# Engineering an antibody Fv against the PPIase domain of trigger factor

The target is the FKBP-type peptidyl-prolyl isomerase (PPIase) domain of trigger factor, a bacterial chaperone, from *Mesomycoplasma hyopneumoniae*.

Target sequence: GDVINFNFKGFIDDEPFDGGEGENFDLRIGSNSFIAGFEEQLVGLEIKKEADIYVTFPENYQVHTYANKKARFRVKINKIKENQPA

The binder is an antibody Fv, made of the variable domains of a heavy chain (HC) and a light chain (LC).

Starting design: VH: EVQLVQSGAEVKKPGESLKISCKGSGYIFTQSLTAWVRQMPGKGLEWMGMIILIDDDIRYSPSFQGQVTISADKSITTAYLQWSSLKASDTAMYYCARQGFVIHRALAYWGQGTLVTVSS VL: DIVMTQTPLSSPVTLGQPASISCRSSQSLTDDYGQRYLSWLQQRPGQPPRLLIYKGINRASGVPDRFSGSGAGTDFTLKISRVEAEDVGVYYCMQTLKTPYTFGGGTKVEIK

Co-folded model of the target and the binder:
């Protein structure tokens, strides 16, 4: 799938949290590298426009305090990089 | 800007104690995950353990359990690695590293390393 | 403990030619949700390690396009499409599926 380059900032209960922010982050669609539900909401967003994405951390998340917590991610897609055919 | 700055090189004798430090800046230290990694001279990387501050959780590799103590001082955003009694086999480079972004467990940010030399 | 085996141990490469590094784990690093708990690190001579690839296939910020990761389960590959002089160093895979986290033994890339 395509690679989306984007900026993001995450909030739990309207508070930023450590590791919740990134710039120029590459994510291959279909890689399942972000929290479940995140990729699906990222697809179809307008490039260079802020949008909110809502996800829930999995129950087996590494940081126990955040497990099962709902997070809001403010995202902005910078560019969509080409699909890399085999 | 995320930075991890480690304390300077140490030359010690067997049996002496030592506490080395890793000062973090540019991130929410009190919620962070900091790992310690050993690299013996000419050898590969070894994960020693980590501290997850928001959970008050410290996890050690079995190879290092009881050999070192990992701790932190949140008020000065500093993580520590310490030995109560050094051995010559503790001679190595020691790195601190911070886990990067919310979804991956990769060590995205590294300190410059602290060389510890233990010899008679 | 999850054992990580890297091959080759040494990879002398002609400048501008590709390099390929393999990492095999003693158990699957892919969870039930498809998450890959494998990263690749580069350690240039005299420097601390640097993250290249996270979650098996994603480049870390600032890493050139010539680096790519692939694989799943127990078999992962790091490729450098055209080796440059600055790519000399030792490359490590690292699993973070479960503690203790473990590294592969390293692969030395050098220009021949």
């Amino acid at each position: 799938g395509d690679v989306i380059n984007f900026n993001f900032k995450g909030f739990i209960d309207d508070e930023p949290f450590d590791g919740g922010e990134g710039e120029n982050f590459d994510l291959r669609i279909g890689s399942n590298s972000f929290i479940a539900g995140f990729e699906e909401q990222l697809v179809g967003l307008e490039i260079k426009k802020e949008a909110d994405i809502y996800v829930t951390f999995p129950e087996n998340y590494q940081v126990h305090t955040y497990a099962n917590k709902k997070a809001r991610f403010r995202v902005k897609i910078n560019k969509i990089k080409e699909n890399q055919p085999a | 800007e995320v930075q991890l700055v480690q304390s300077g090189a140490e030359v010690k004798k067997p049996g002496e104690s030592l506490k080395i430090s890793c000062k973090g800046s540019g991130y929410i230290f009190t919620q962070s995950l900091t790992a310690w990694v050993r690299q013996m001279p000419g050898k590969g990387l070894e994960w020693m353990g980590m501290i997850i501050l928001i959970d008050d959780d410290i996890r050690y590799s079995p190879s290092f359990q009881g050999q070192v103590t990992i701790s932190a001082d949140k008020s000065i955003t500093t993580a520590y690695l310490q030995w109560s009694s050094l051995k010559a086999s503790d001679t190595a480079m020691y790195y601190c590293a911070r886990q990067g972004f919310v979804i991956h467990r990769a060590l995205a940010y590294w300190g410059q390393g602290t060389l510890v030399t233990v010899s008679s | 403990d999850i054992v990580m085996t890297q091959t080759p141990l040494s990879s002398p490469v002609t400048l501008g030619q590709p390099a390929s590094i393999s990492c095999r784990s003693s158990q699957s690093l892919t969870d039930d949700y498809g998450q890959r708990y494998l990263s690749w690190l580069q350690q240039r001579p005299g420097q601390p390690p640097r993250l290249l690839i996270y979650k098996g296939i994603n480049r870390a910020s600032g890493v050139p396009d010539r680096f790519s990761g692939s694989g799943a389960g127990t078999d992962f590959t790091l490729k450098i499409s055209r080796v440059e002089a600055e790519d000399v160093g030792v490359y490590y895979c690292m699993q973070t599926l479960k503690t203790p986290y473990t590294f592969g033994g390293g692969t030395k890339v050098e220009i021949k």

Numbering is sequential along each chain, with no antibody scheme applied. Binder residues carry an HC or LC label, and unlabelled residues belong to the target.

The site combines aromatic residues, including F8, F25, F34 and Y61, with polar side chains and exposed backbone. The HC meets the loop around D18 and the stretch from Y61 into the short helix at H64 to Y66. The LC lies along the strand from F25 to R28 and the loop from S31 to F34.

All structures here are models, and whether a mutation strengthens, weakens or maintains binding is decided by computation rather than measurement. Each mutant is compared with the baseline, the best design so far, and its mutations are kept only if it ranks higher.

## 1. HC position 54

Mutating I to S at position 54, in CDR-H2, is predicted to be damaging. The isoleucine rests against T65 and Y66. Serine still touches T65 and hydrogen-bonds to it through its own backbone, but loses Y66. The pose also shifts, and HC Q31 gives up its bonds to D18 and Y66. The larger nonpolar side chain may help seat the HC against the helix.

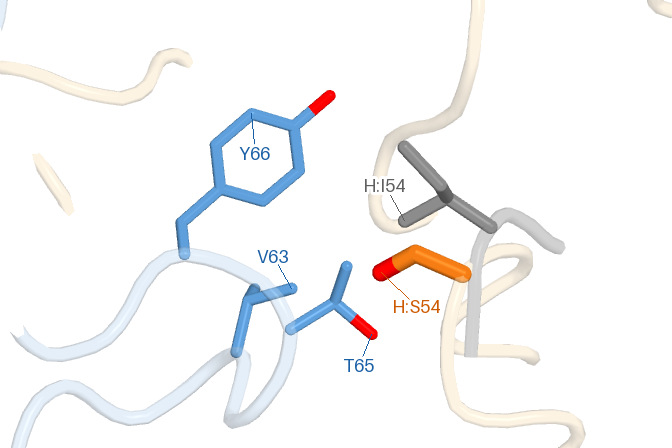
HC I to S at position 54, with the old side chain in gray, the new one in orange, and target residues V63, T65 and Y66 in blue. These views use one predicted model apiece and draw its polar contacts as dashes; the description keeps to bonds found in a majority of the models.

## 2. LC positions 54 and 57

Together, Y to N at position 54 and I to E at position 57 are predicted to be neutral. LC Y54, a framework residue, lies against F25 and hydrogen-bonds to the D26 backbone, whereas asparagine makes no lasting contact. In CDR-L2, glutamate replaces packing against R28 with a salt bridge and stays against S31. The new charge pair may offset the lost tyrosine, or both changes may matter little.

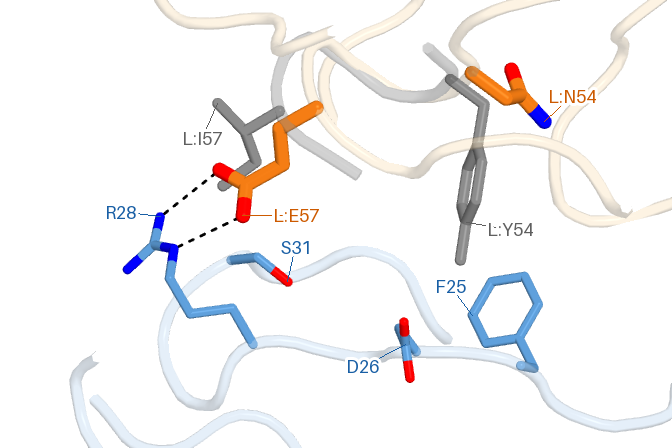
LC Y to N at position 54 and I to E at position 57, with target F25, D26, R28 and S31.

## 3. LC position 61

Computed binding holds steady with S to N at position 61, in CDR-L2. Serine only grazes E23 and N24, while the longer asparagine forms a hydrogen bond to the E23 backbone. Meanwhile LC N58 loses its bond to the R28 backbone, so one polar contact may simply be traded for another.

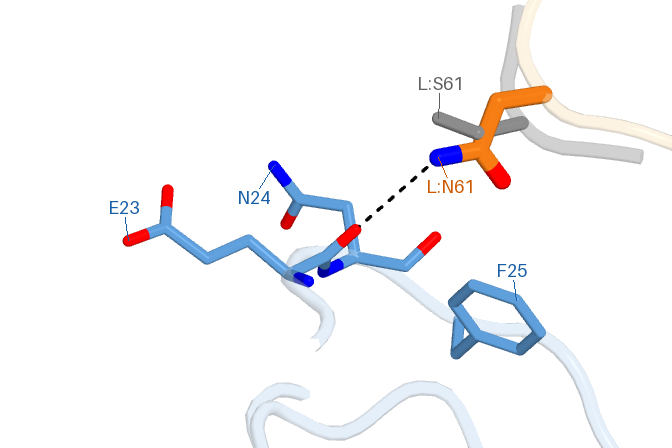
LC S to N at position 61, beside target E23, N24 and F25.

## 4. HC position 98 and LC position 54

Pairing HC R to K at position 98 with LC Y to H at position 54 is predicted to be tolerated. Lysine preserves the positive charge in CDR-H3 and the salt bridge to D18. Histidine only brushes F25 and lacks the bond to D26, which suggests that the tyrosine's contacts can be spared in this setting.

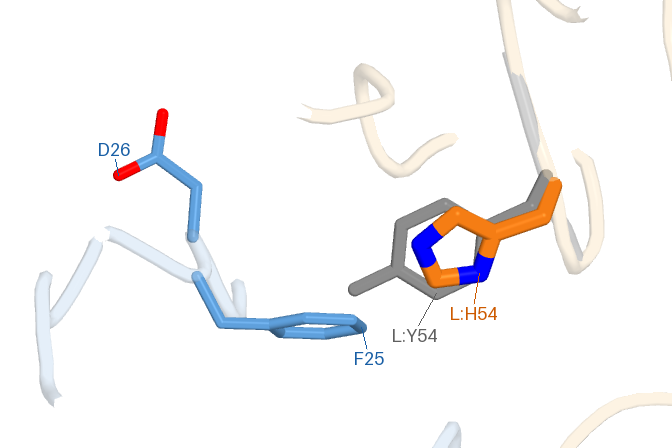
LC Y to H at position 54, near target F25 and D26.

## 5. LC position 58

The mutant with N to H at position 58, in CDR-L2, ranks lower. Asparagine hydrogen-bonds to both the R28 backbone and S33, bridging a strand and a loop. Histidine keeps only the S33 bond, and neighboring LC I57 comes away from S31. The ring probably cannot reproduce the geometry of the compact amide.

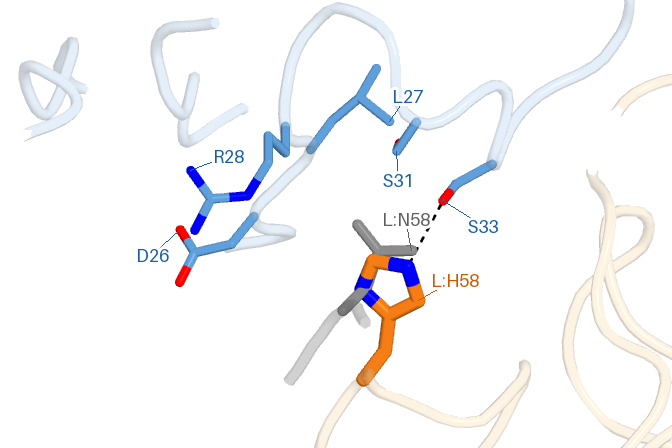
LC N to H at position 58, with target R28, S31 and S33.

## 6. HC position 27 and LC position 54

Computed binding goes down when HC Y to A at position 27 accompanies LC Y to T at position 54. The CDR-H1 tyrosine has only a glancing contact with D18, as the alanine does with E21, but adjacent HC I28 loses its backbone bond to D18. The LC threonine gives up F25 and D26. Since other mutants lose these LC contacts without penalty, a role for HC Y27 in supporting its loop is plausible, although neither mutation is tested alone.

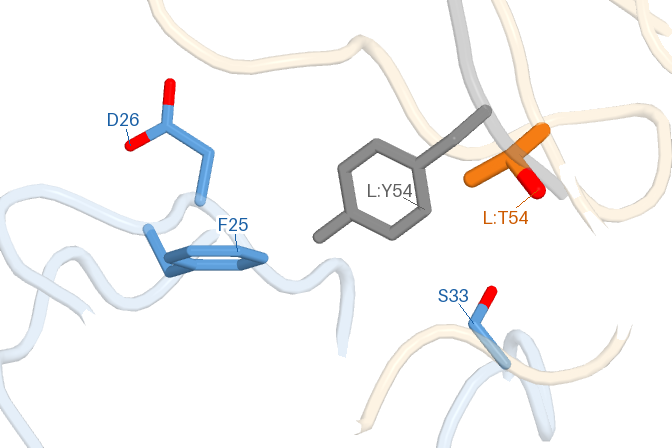
LC Y to T at position 54, with target F25, D26 and S33.

## 7. HC position 52

Changing I to G at position 52, in CDR-H2, is predicted to be severely deleterious. Isoleucine packs against V63, and with glycine the complex cannot be modelled reliably. Removing the side chain takes away nonpolar surface and frees the backbone, and either effect could unsettle the loop.

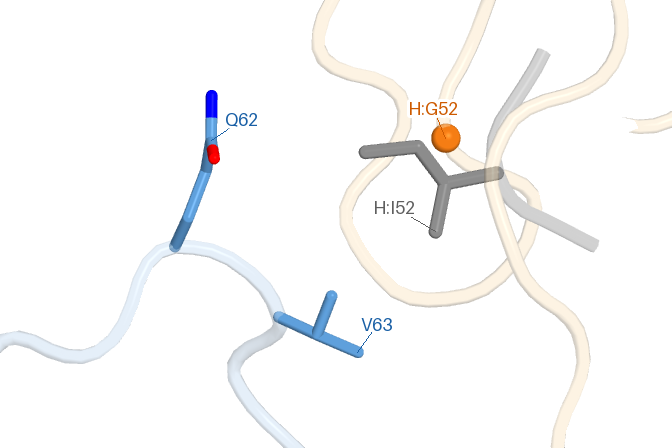
HC I to G at position 52, near target Q62 and V63.

## 8. HC position 28

With I to R at position 28, in CDR-H1, the mutant ranks about level with the baseline. Arginine retains the packing against F17 and D18 and the backbone bond to D18, and it also reaches P16. Its long aliphatic stem apparently substitutes for isoleucine, while its charge finds no salt-bridge partner.

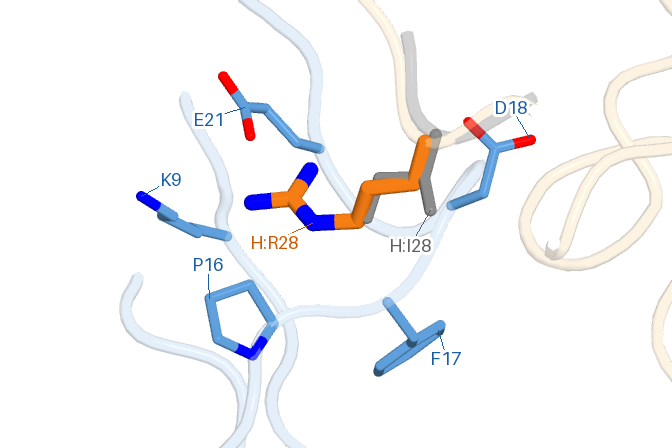
HC I to R at position 28, alongside target P16, F17 and D18.

## 9. HC position 104

Computed binding goes up with H to F at position 104, in CDR-H3. Histidine scarcely reaches F25, whereas phenylalanine packs against it. Nearby, HC F101 gains contacts with Y61 and V63 and HC V102 meets G19, although HC I103 loses I35. A fully nonpolar ring likely suits this aromatic surface better than a polar imidazole. This mutant becomes the baseline.

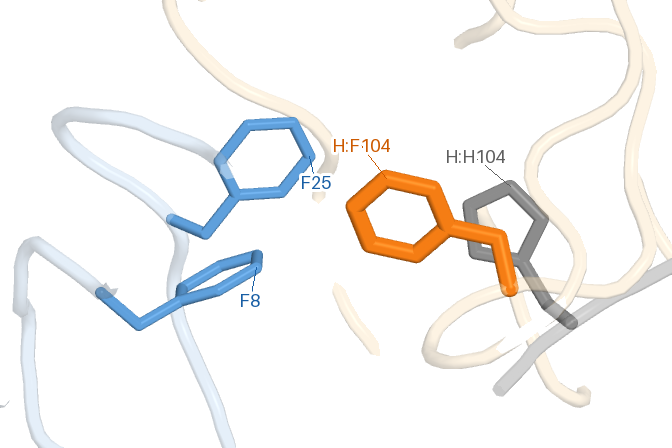
HC H to F at position 104, with target F8 and F25.

## 10. LC position 57

Mutating I to R at position 57 is predicted to be deleterious. Isoleucine lies against R28 and S31, but arginine holds on to neither. Repulsion from R28 is a reasonable explanation, consistent with the salt bridge that glutamate forms from this position in mutant 2.

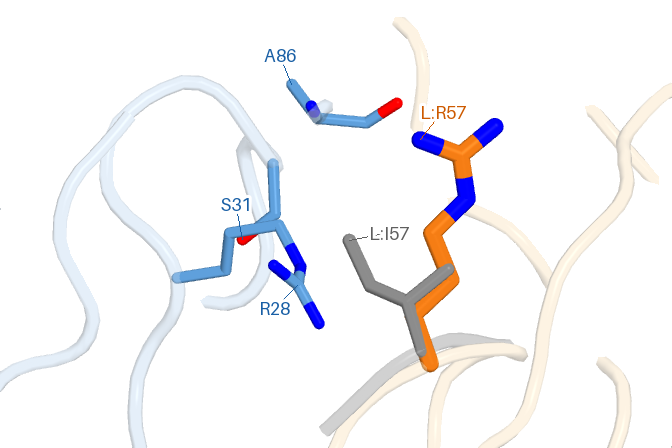
LC I to R at position 57, near target R28 and S31.

## 11. LC position 36

The mutant carrying R to A at position 36, in CDR-L1, ranks lower. Arginine donates a hydrogen bond to the S31 backbone. Alanine has neither the reach nor a side-chain donor and makes no persistent contact, probably loosening the hold on this target loop.

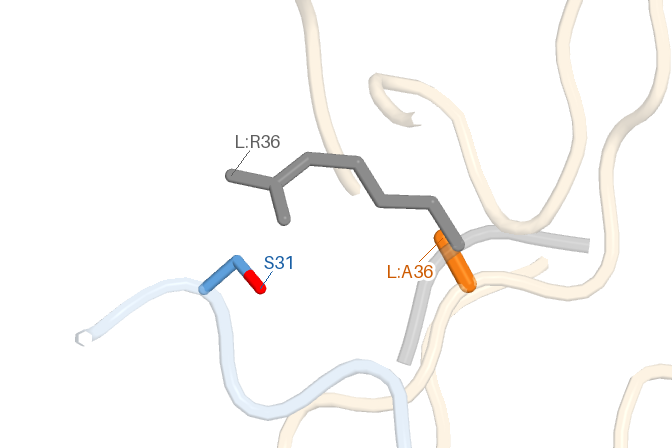
LC R to A at position 36, with target S31.

## 12. HC position 31

Changing Q to R at position 31, in CDR-H1, sends computed binding down. Glutamine hydrogen-bonds to the D18 backbone and to Y66. Arginine instead forms a salt bridge with E15 and a bond to the P16 backbone, while HC I28 stops packing against D18. The new charge pair seems not to repay the disturbed fit around D18.

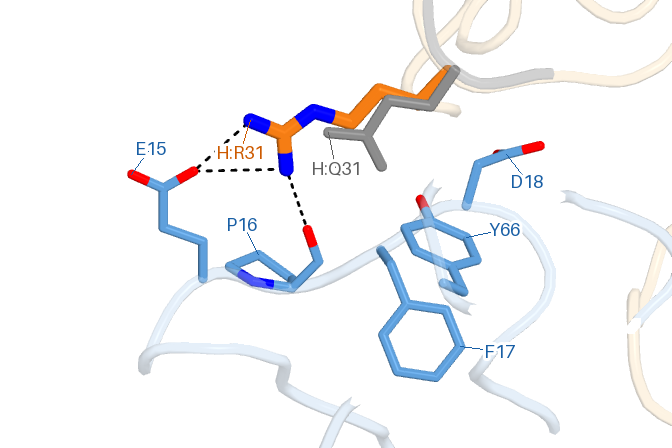
HC Q to R at position 31, with target E15, P16, D18 and Y66.

## 13. LC position 58

The mutation N to D at position 58 is predicted to be highly damaging. Aspartate keeps the S33 bond but loses the L27 contact and the bond to the R28 backbone. D26 also loses its hydrogen bond with LC Y54 and its salt bridge with LC R59. Although shaped like asparagine, aspartate lacks a side-chain donor and brings negative charge near D26. That charge may explain why the penalty is larger than for histidine.

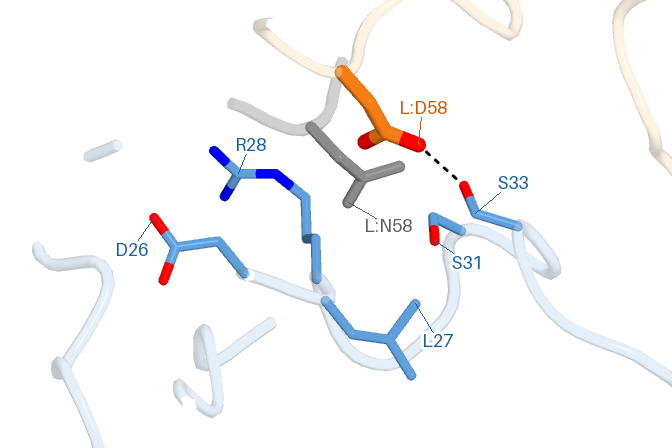
LC N to D at position 58, among target D26, L27, R28 and S33.

## 14. HC position 55

Computed binding drops sharply with D to L at position 55, in CDR-H2. Aspartate sits against V63 and H64 and hydrogen-bonds to the backbone of H64 and T65 and to the T65 side chain. The leucine mutant yields no dependable bound structure. Carboxylates suit the exposed backbone NH groups at the start of a helix, and leucine would presumably leave these unsatisfied.

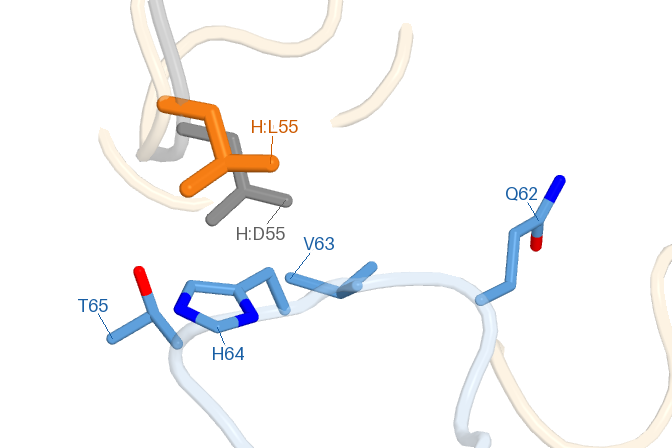
HC D to L at position 55, laid onto the baseline's pose, with target V63, H64 and T65.

## 15. HC position 55

Mutating D to E at position 55 is predicted to be advantageous. Glutamate makes the same contacts with V63, H64 and T65 as aspartate, so the contacts alone do not explain the gain. Its extra methylene may let the carboxylate meet the helix with less strain. HC E55 joins HC F104 in the baseline.

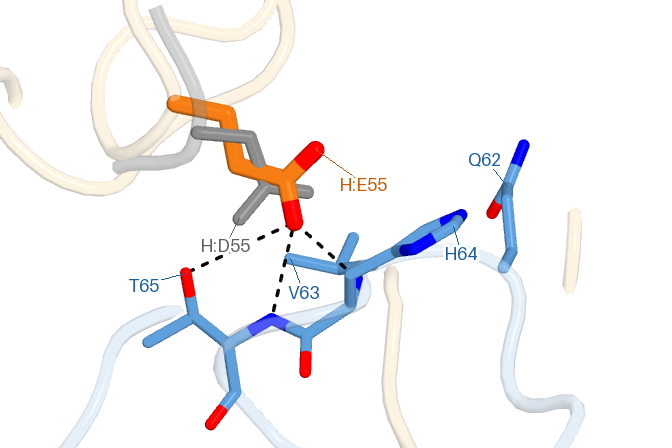
HC D to E at position 55, with target V63, H64 and T65.

## 16. HC position 103

The change of I to V at position 103, in CDR-H3, is predicted to be neutral. Isoleucine contacts F8 and F34, while valine contacts F34 and I35. HC F104 picks up F8, suggesting that the loop can redistribute its packing around a slightly smaller nonpolar residue. The baseline keeps isoleucine.

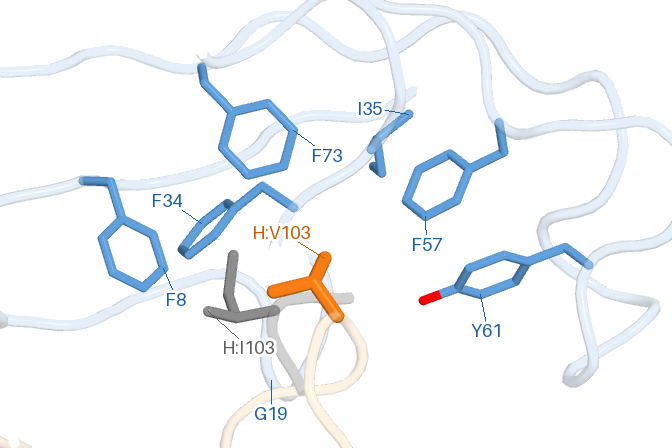
HC I to V at position 103, near target F8, F34 and I35.

## 17. HC position 104 and LC position 54

Combining HC F to T at position 104 with LC Y to R at position 54 gives a mutant that ranks lower. Threonine only skims F25, where phenylalanine packs. The LC arginine still meets F25 but loses F34 and the D26 backbone bond. Removing two rings from an aromatic surface is a likely cause, though their shares cannot be separated.

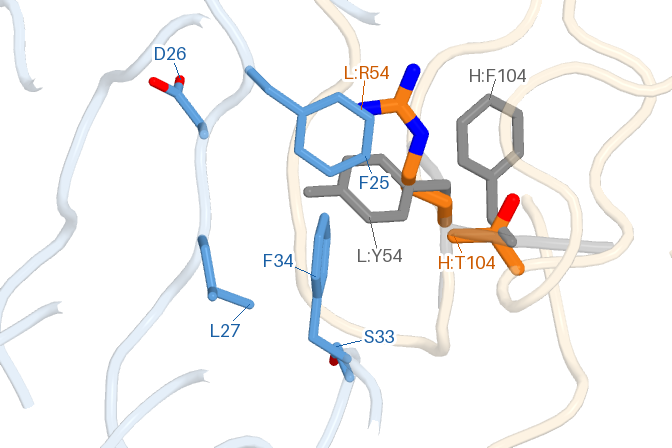
HC F to T at position 104 and LC Y to R at position 54, with target F25, D26 and F34.

## 18. HC positions 100 and 103

Together, G to L at position 100 and I to V at position 103 are predicted to be beneficial. Glycine makes no stable contact, and leucine only grazes G19. Valine keeps the isoleucine's contacts with F8 and F34 and adds G20. Because valine alone is neutral in mutant 16, the gain appears to need leucine, by itself or in concert with valine. With so little direct contact, leucine may act by shaping CDR-H3. Both mutations enter the baseline.

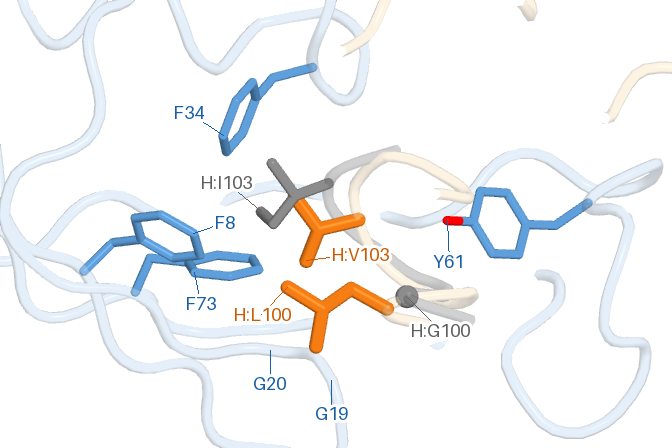
HC G to L at position 100 and I to V at position 103, with target F8, G19, G20 and F34.

## The resulting design

The best design carries four HC mutations: D to E at position 55, G to L at position 100, I to V at position 103 and H to F at position 104. Its LC is unchanged. It ranks far higher than the starting design, and its interface is predicted with confidence.

Final design: VH: EVQLVQSGAEVKKPGESLKISCKGSGYIFTQSLTAWVRQMPGKGLEWMGMIILIEDDIRYSPSFQGQVTISADKSITTAYLQWSSLKASDTAMYYCARQLFVVFRALAYWGQGTLVTVSS VL: DIVMTQTPLSSPVTLGQPASISCRSSQSLTDDYGQRYLSWLQQRPGQPPRLLIYKGINRASGVPDRFSGSGAGTDFTLKISRVEAEDVGVYYCMQTLKTPYTFGGGTKVEIK

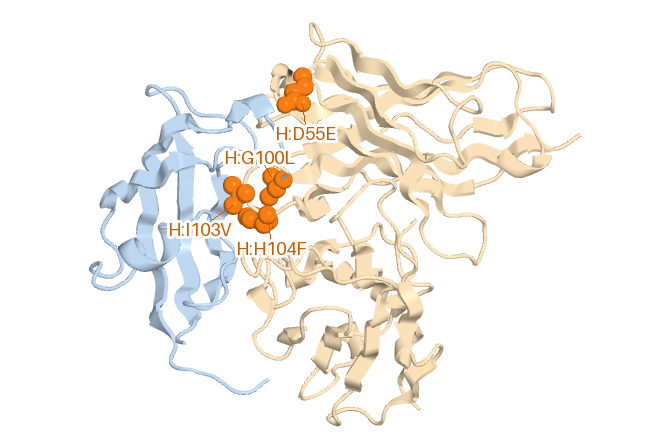
The whole final complex, with the target in pale blue, the binder in pale orange and the side chains that differ from the start as orange spheres.

## What this target wants from a binder

The predictions favor a nonpolar CDR-H3 against the target's aromatic surface. This means phenylalanine at HC 104 against F25, valine or isoleucine at HC 103 against F34, and leucine at HC 100, tested only alongside that valine. In CDR-H2 they favor a carboxylate at HC 55 for the start of the helix, preferably glutamate, supported by isoleucines at HC 52 and 54.

Around this core, the preferred side chains hydrogen-bond to the target's backbone: glutamine at HC 31, arginine at LC 36 and especially asparagine at LC 58. There is more latitude at HC 28 and LC 61, and in some combinations at LC 54. Either arginine or lysine at HC 98 pairs with D18.

The changes most strongly disfavored are glycine at HC 52, leucine at HC 55 and aspartate at LC 58. The predictions also argue against arginine at LC 57, next to R28, and at HC 31, where a new salt bridge comes at the expense of existing hydrogen bonds.